The site on this methyl-accepting chemotaxis protein from Enterobacteriaceae posed a problem of mixed chemistry: a long helical surface where nonpolar side chains lay among polar and charged ones, all to be matched by an 87-residue minibinder. All structures and binding changes were computed, not measured.

Target sequence: SDTANKGGELVSQVVETMNDITASSGKIADITTVINSIAFQTNILALNAAVEAARAGEQGRGFAVVASEVRNLAQRSALAATEIEGLINES

Starting binder: SPSPPEIEDELESLRGLLVDLAKALRKLYRLRKRYKKFLGGGGVDPDEEVEKQFMDLVDPDSPNADAAREFVADVLRRADEDDDDDD

Backbone model:
């Protein structure tokens, strides 16, 4: 008896999650828009950080490595967001 | 048309990238705070600055501002949990 109730709750959660994604193309589009804004601003910040690291010389080496990592992640995030936007717009 | 599971998989991958980005940004701000006399940066709190940078970019007037805010908040929460667990 408890198994039937738990199964019903699991199905309801899956349906609710799927409905959120499917019925909420606008929500996902707004999320990807924010992510693109974050990626753009972070990429600029990372470029400025690389200049700052160069001015610090040897003491800026760790800073430069992290700035490169930030830029790489920002660029990858922007590409992923754009891909999701494309998937949504094609439907 | 792409199915909801395909979009969900891509969104989850993107969430992981953003968690990594938030962690890298916190590290960047920590290093800047440590070397502020060499780097020209202010003495900002790394956690507060990353949160501000991410959250300020959510458009409060967008139709789905709450969903965007929740997504970003989840990213920041996961980034904080990983830092605590990883030492």
């Amino acid at each position: 008896s408890d198994t039937a109730n738990k199964g019903g709750e699991l199905v309801s959660q899956v349906v609710e999650t799927m409905n959120d994604i499917t019925a909420s193309s606008g929500k996902i589009a707004d999320i990807t828009t924010v992510i693109n804004s974050i990626a753009f601003q972070t990429n600029i910040l990372a470029l400025n950080a690389a200049v700052e690291a160069a001015r610090a010389g040897e003491q800026g080496r760790g800073f430069a490595v992290v700035a490169s990592e930030v830029r790489n992640l920002a660029q990858r995030s922007a590409l992923a967001a754009t891909e999701i936007e494309g998937l949504i717009n094609e439907s | 048309s792409p199915s909801p599971p395909e979009i969900e998989d891509e969104l989850e991958s993107l969430r992981g990238l953003l968690v990594d980005l938030a962690k890298a940004l916190r590290k960047l701000y920590r290093l800047r705070k440590r070397y502020k006399k060499f780097l020209g940066g202010g003495g900002v709190d790394p956690d507060e600055e990353v949160e501000k940078q991410f959250m300020d970019l959510v458009d409060p007037d967008s139709p789905n501002a709450d969903a965007a805010r929740e997504f970003v908040a989840d990213v920041l929460r996961r980034a904080d949990e990983d830092d605590d667990d990883d030492d």

Each variant mutated the current lead, initially the starting binder, and was compared with it. Mutations were carried forward only where stated.

The first variant combined L17I and F38A in binder helix 1, where L17 had rested on target R76 and F38 on target Q59. Computed binding went down sharply, and no reliable complex emerged. Branching near the backbone or losing the aromatic ring could have been responsible.

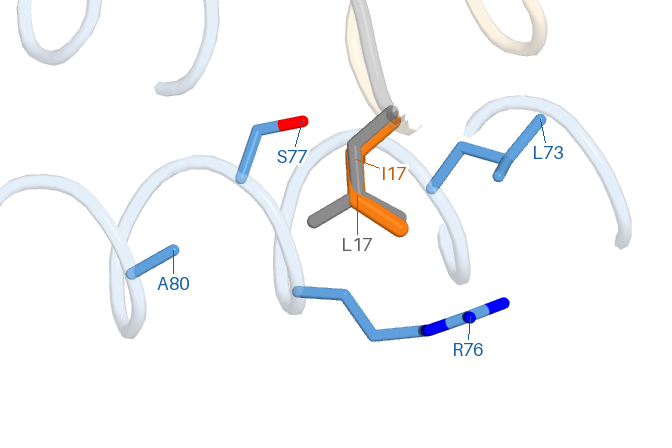
L17I overlaid on the earlier design's pose near target L73, R76, S77 and A80, with the old side chain gray, the new one orange and target residues blue. Throughout, dashed lines are the polar contacts of just the one model drawn; the discussion ignores those that don't recur across predictions.

I7L and L21P altered helix 1 residues that had touched target L87 and target T42, V70, L73 and A74, respectively. The variant was predicted to bind far worse, and its placement was uncertain. Proline, which interrupts helical hydrogen bonding, was the likelier cause.

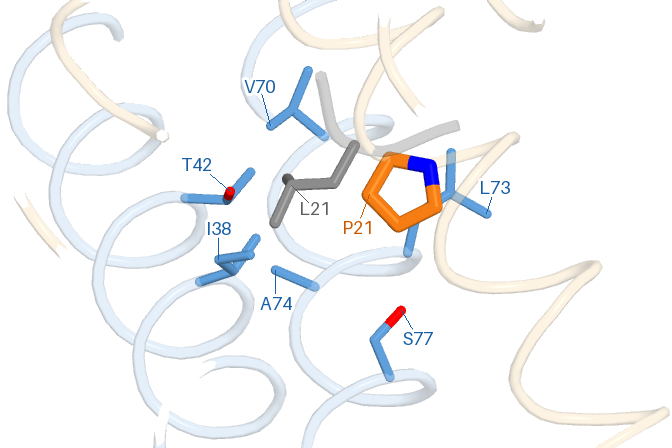
L21P near target T42, V70, L73 and A74.

L25G removed a helix 1 side chain lying against target T42 and V70, while F54I replaced the helix 2 ring on target I38. Computed binding fell steeply, leaving no dependable structure. Glycine may have loosened the helix, and isoleucine may have covered less surface.

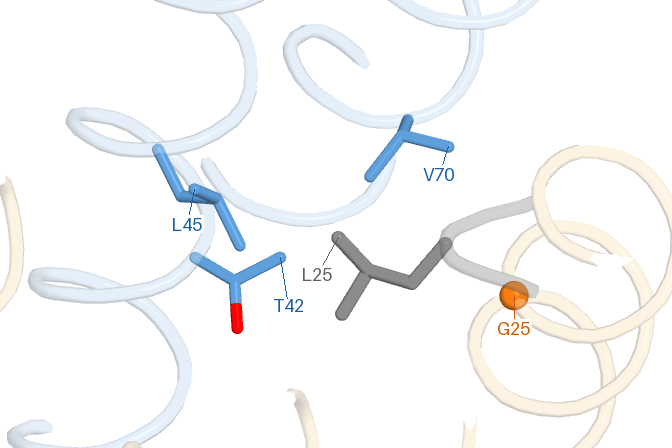
L25G beside target T42, L45 and V70.

E6I and R32H came next, both in helix 1. Binder E6 had grazed target L87, and R32 had formed a salt bridge with target E52 while leaning on target F63. Predicted binding was much worse, with no settled pose. The short, mostly neutral histidine may have covered F63 poorly, though its effect was not isolated.

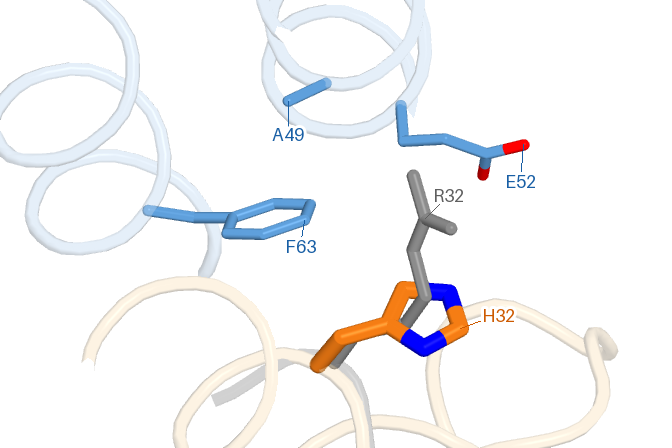
R32H near target A49, E52 and F63.

D20Y and L39M changed the helix 1 contacts with target L73 and F63, respectively. Computed binding dropped far below the lead's. Without a trustworthy complex, tyrosine's bulk and methionine's flexibility remained equally untested explanations.

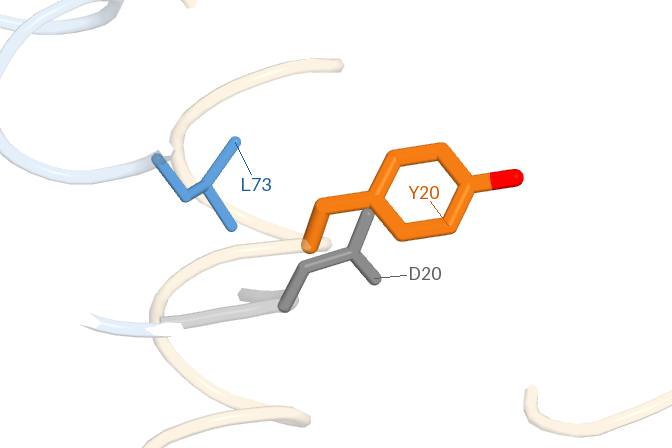
D20Y next to target L73.

L14A was paired with R32Y. Binder L14, in helix 1, had spanned target I35, S77, A80, A81 and I84, while R32 had engaged target E52 and F63. Computed binding was essentially unchanged. Alanine only brushed target I35, A80 and I84, and tyrosine kept the F63 contact without the salt bridge. New contacts may have compensated: binder I7 reached target I28, binder E10 met target L87, and binder K27 paired with target E69.

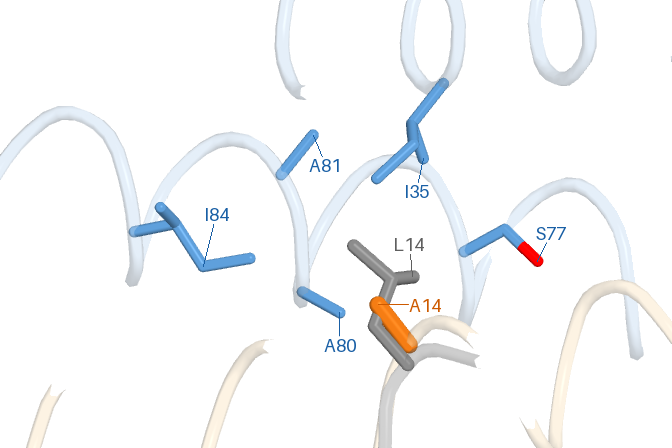
L14A among target I35, S77, A80, A81 and I84.

L57I changed a helix 2 residue lying across target S37, I38 and Q41, and F71Y changed the helix 3 ring on target I31 and I35. The pair was predicted to bind much worse and could not be placed reliably. Isoleucine's branching may have fitted poorly, or tyrosine's hydroxyl may have been buried without a partner.

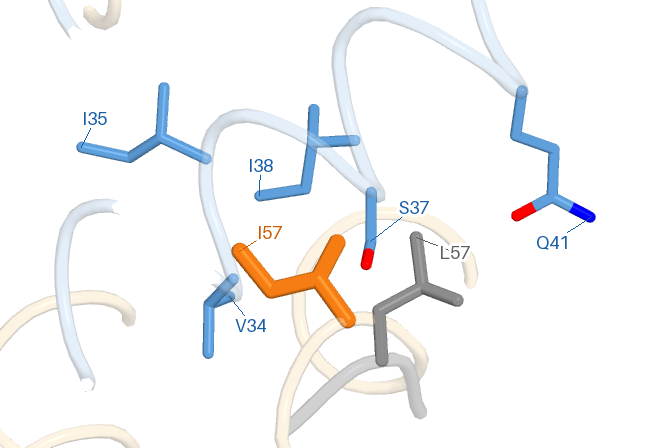
L57I overlaid on the earlier design's pose near target S37, I38 and Q41.

L21Y and L28A both fell in helix 1, where L21 had contacted target T42, V70, L73 and A74, and L28 had nestled among target A49, F63, V66 and A67. Computed binding went down heavily, with no credible pose. Crowding at the first site and a cavity at the second were both plausible.

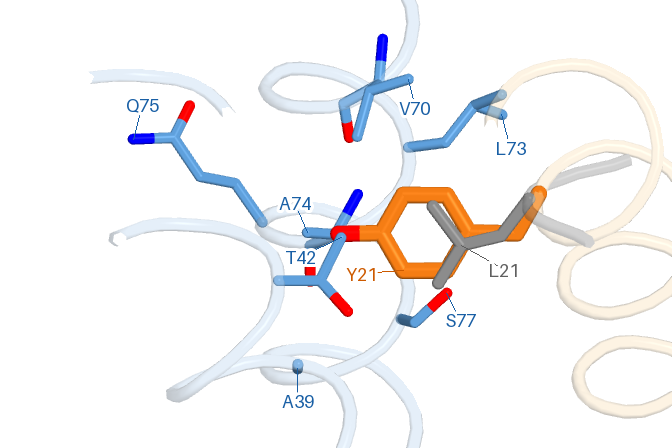
L21Y overlaid on the earlier design's pose near target T42, V70, L73 and A74.

L11V shortened a helix 1 contact with target I84. Its companion, N64L, replaced a loop residue that had touched target K27 and hydrogen-bonded to target D30 and the G26 backbone. This variant was predicted to bind far worse. Valine only skimmed target M18, I21, I28 and I84, leucine touched D30 without hydrogen bonds, and binder V58 left target V34. The lost polar network probably contributed.

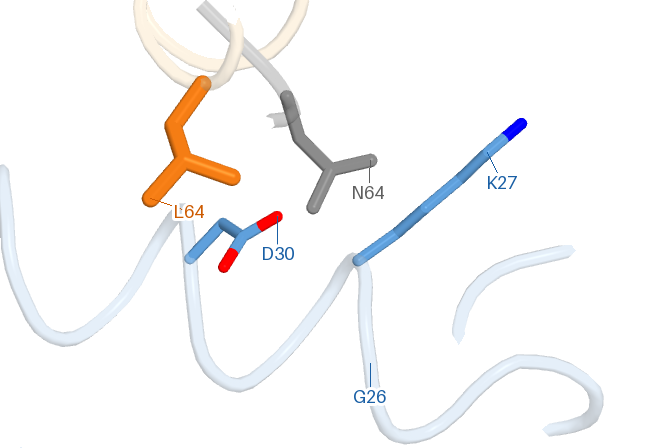
N64L beside target G26, K27 and D30.

L21E and L57Q replaced the leucine against target T42, V70, L73 and A74 and the one against target S37, I38 and Q41. Computed binding went up, and this variant became the current lead. Binder E21 hydrogen-bonded to target T42 and S77 while still touching T42, L73 and A74, and binder Q57 stayed on S37 and I38. Binder L17 also gained target S77, and binder Q53 gained target L45. A flexible carboxylate apparently suited the two hydroxyls, although neither mutation could be credited alone.

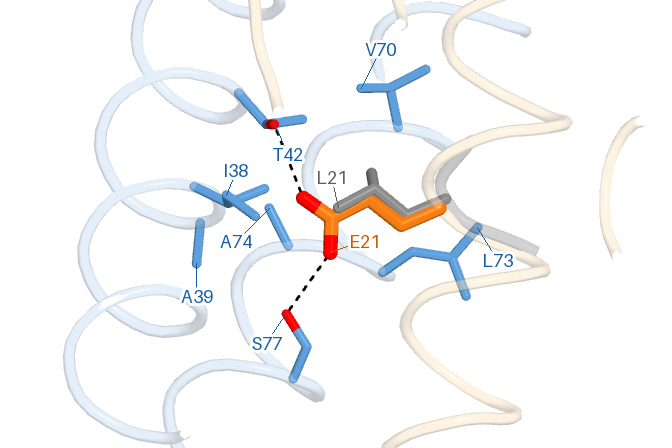
L21E near target T42, L73, A74 and S77.

A24L enlarged a helix 1 residue facing target E69 and V70, and F54L removed the ring on target I38. Predicted binding became much worse, and the pose was uncertain. Position 24 may have lacked room, and both losses involving F54 were consistent with a need for its ring.

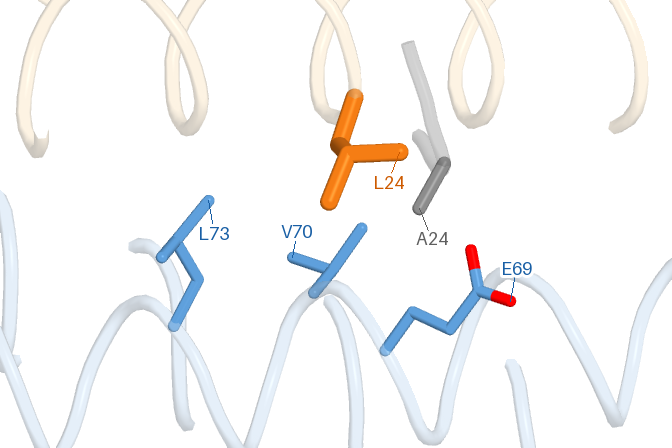
A24L facing target E69, V70 and L73.

R32K and K36A followed in helix 1. In the current lead, R32 had rested on target F63, whereas K36 had no stable contact. Computed binding declined sharply. Lysine still touched F63, alanine made no steady contact, and binder L17 lost target S77. These small shifts did not explain so large a drop.

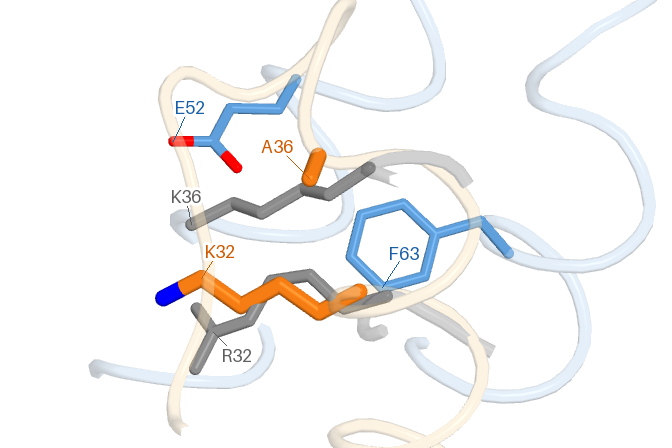
R32K and K36A, with target E52 and F63.

E10R reversed a helix 1 charge that had sat on target I84, close to the likewise negative target E83. S62L replaced a loop serine hydrogen-bonded to target D30. The variant was predicted to bind better and took over as the current lead. Binder R10 formed a salt bridge with E83 and lay along target I84 and L87, while binder L62 kept a packing contact with D30. Binder A68 gained target I31, and binder V58 lost target V34. Turning repulsion into attraction was a likely, though not isolated, cause.

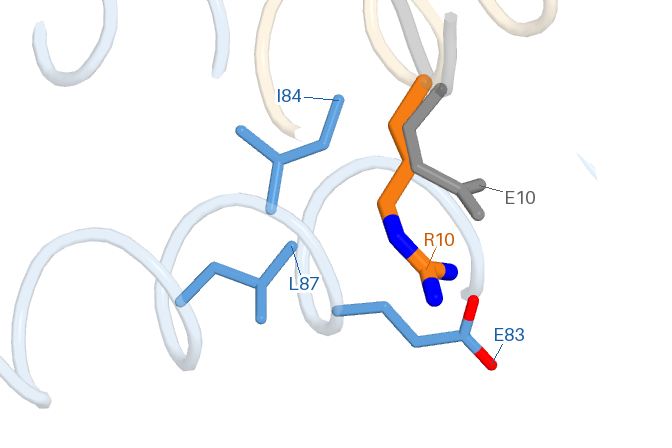
E10R beside target E83, I84 and L87.

I7L and L17I were then combined, replacing residues on target L87 and on target R76 and S77, respectively. Computed binding held roughly level. Binder L7 shifted to target I28 and I88, I17 kept both partners, and binder S1 met target S91. Binder R10 lost its salt bridge, however, and binder L11 left target I84. This tolerance suggested that F38A and L21P had driven the earlier losses, although the lead had since changed.

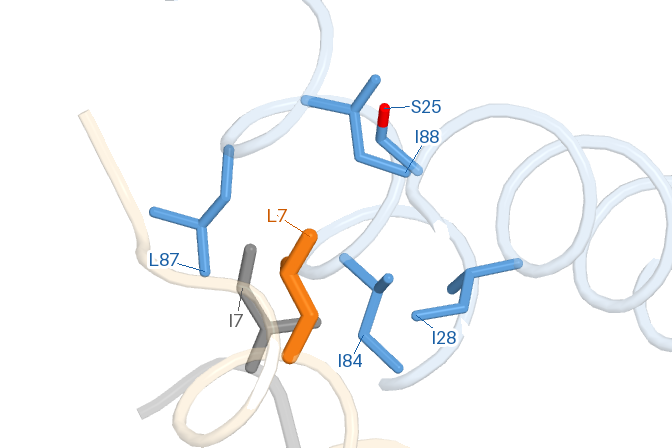
I7L near target I28, I84, L87 and I88.

L25V and L31I altered helix 1, where L25 now only grazed target L45 and V70, and L31 lay on target F63 and V66. Predicted binding hardly moved. Binder I31 kept both contacts, binder V25, L28 and Y29 settled on target L45, and binder Q53 traded L45 for a hydrogen bond to the target Q41 backbone. Binder R32 left F63. The rearrangements seemed to balance out.

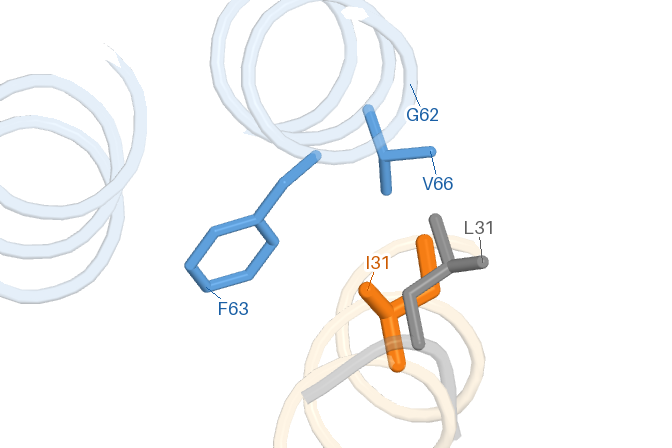
L31I beside target G62, F63 and V66.

D74S and R78E changed helix 3 residues with no persistent target contact. Computed binding stayed about the same. Neither replacement engaged the target steadily, which probably explained the indifference.

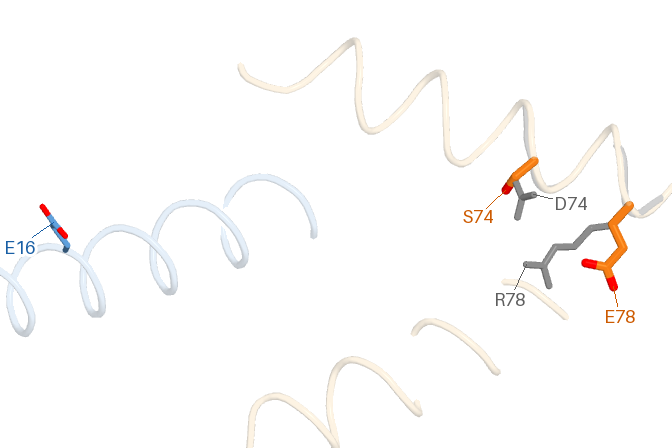
D74S and R78E, with target E16.

The best design carried E10R, L21E, L57Q and S62L. It was predicted to bind better than the starting binder, with a confidently modelled interface.

Final binder: SPSPPEIEDRLESLRGLLVDEAKALRKLYRLRKRYKKFLGGGGVDPDEEVEKQFMDQVDPDLPNADAAREFVADVLRRADEDDDDDD

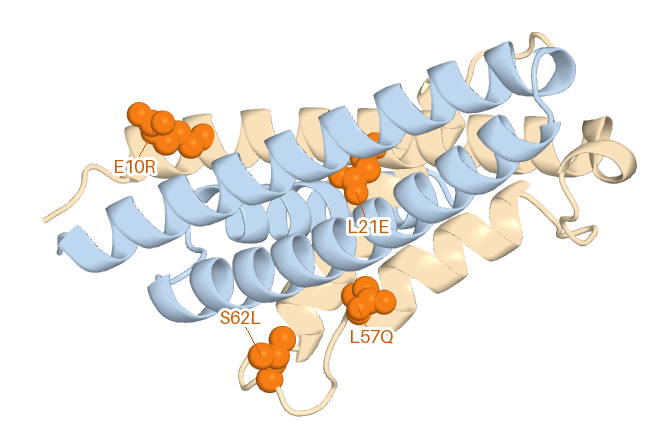
The final complex, with the target pale blue, the binder pale orange and side chains differing from the start as orange spheres.

The predictions favored a largely nonpolar helix 1 face: binder positions 7, 11 and 14 toward target I84 and L87, a small A24 against target V70, and L28, position 31 and L39 around target F63. Binder F54 and F71 covered target I38, I31 and I35 with plain aromatic rings. Favored polar groups had specific partners: binder R10 with target E83, E21 with target T42 and S77, and N64 with target G26 and D30. Glutamine at binder position 57 and leucine at 62 accompanied the gains.

Similar aliphatic side chains were tolerated at binder positions 7, 17, 25 and 31, as were alanine at 14 and tyrosine at 32 together. Because every variant paired two mutations, the cautions remained inferences. The predictions argued against proline or glycine within helix 1, bulk at 21 or 24, histidine or lysine at 32, shrinking L28, removing the rings of F38 or F54, and giving up the hydrogen bonds of N64.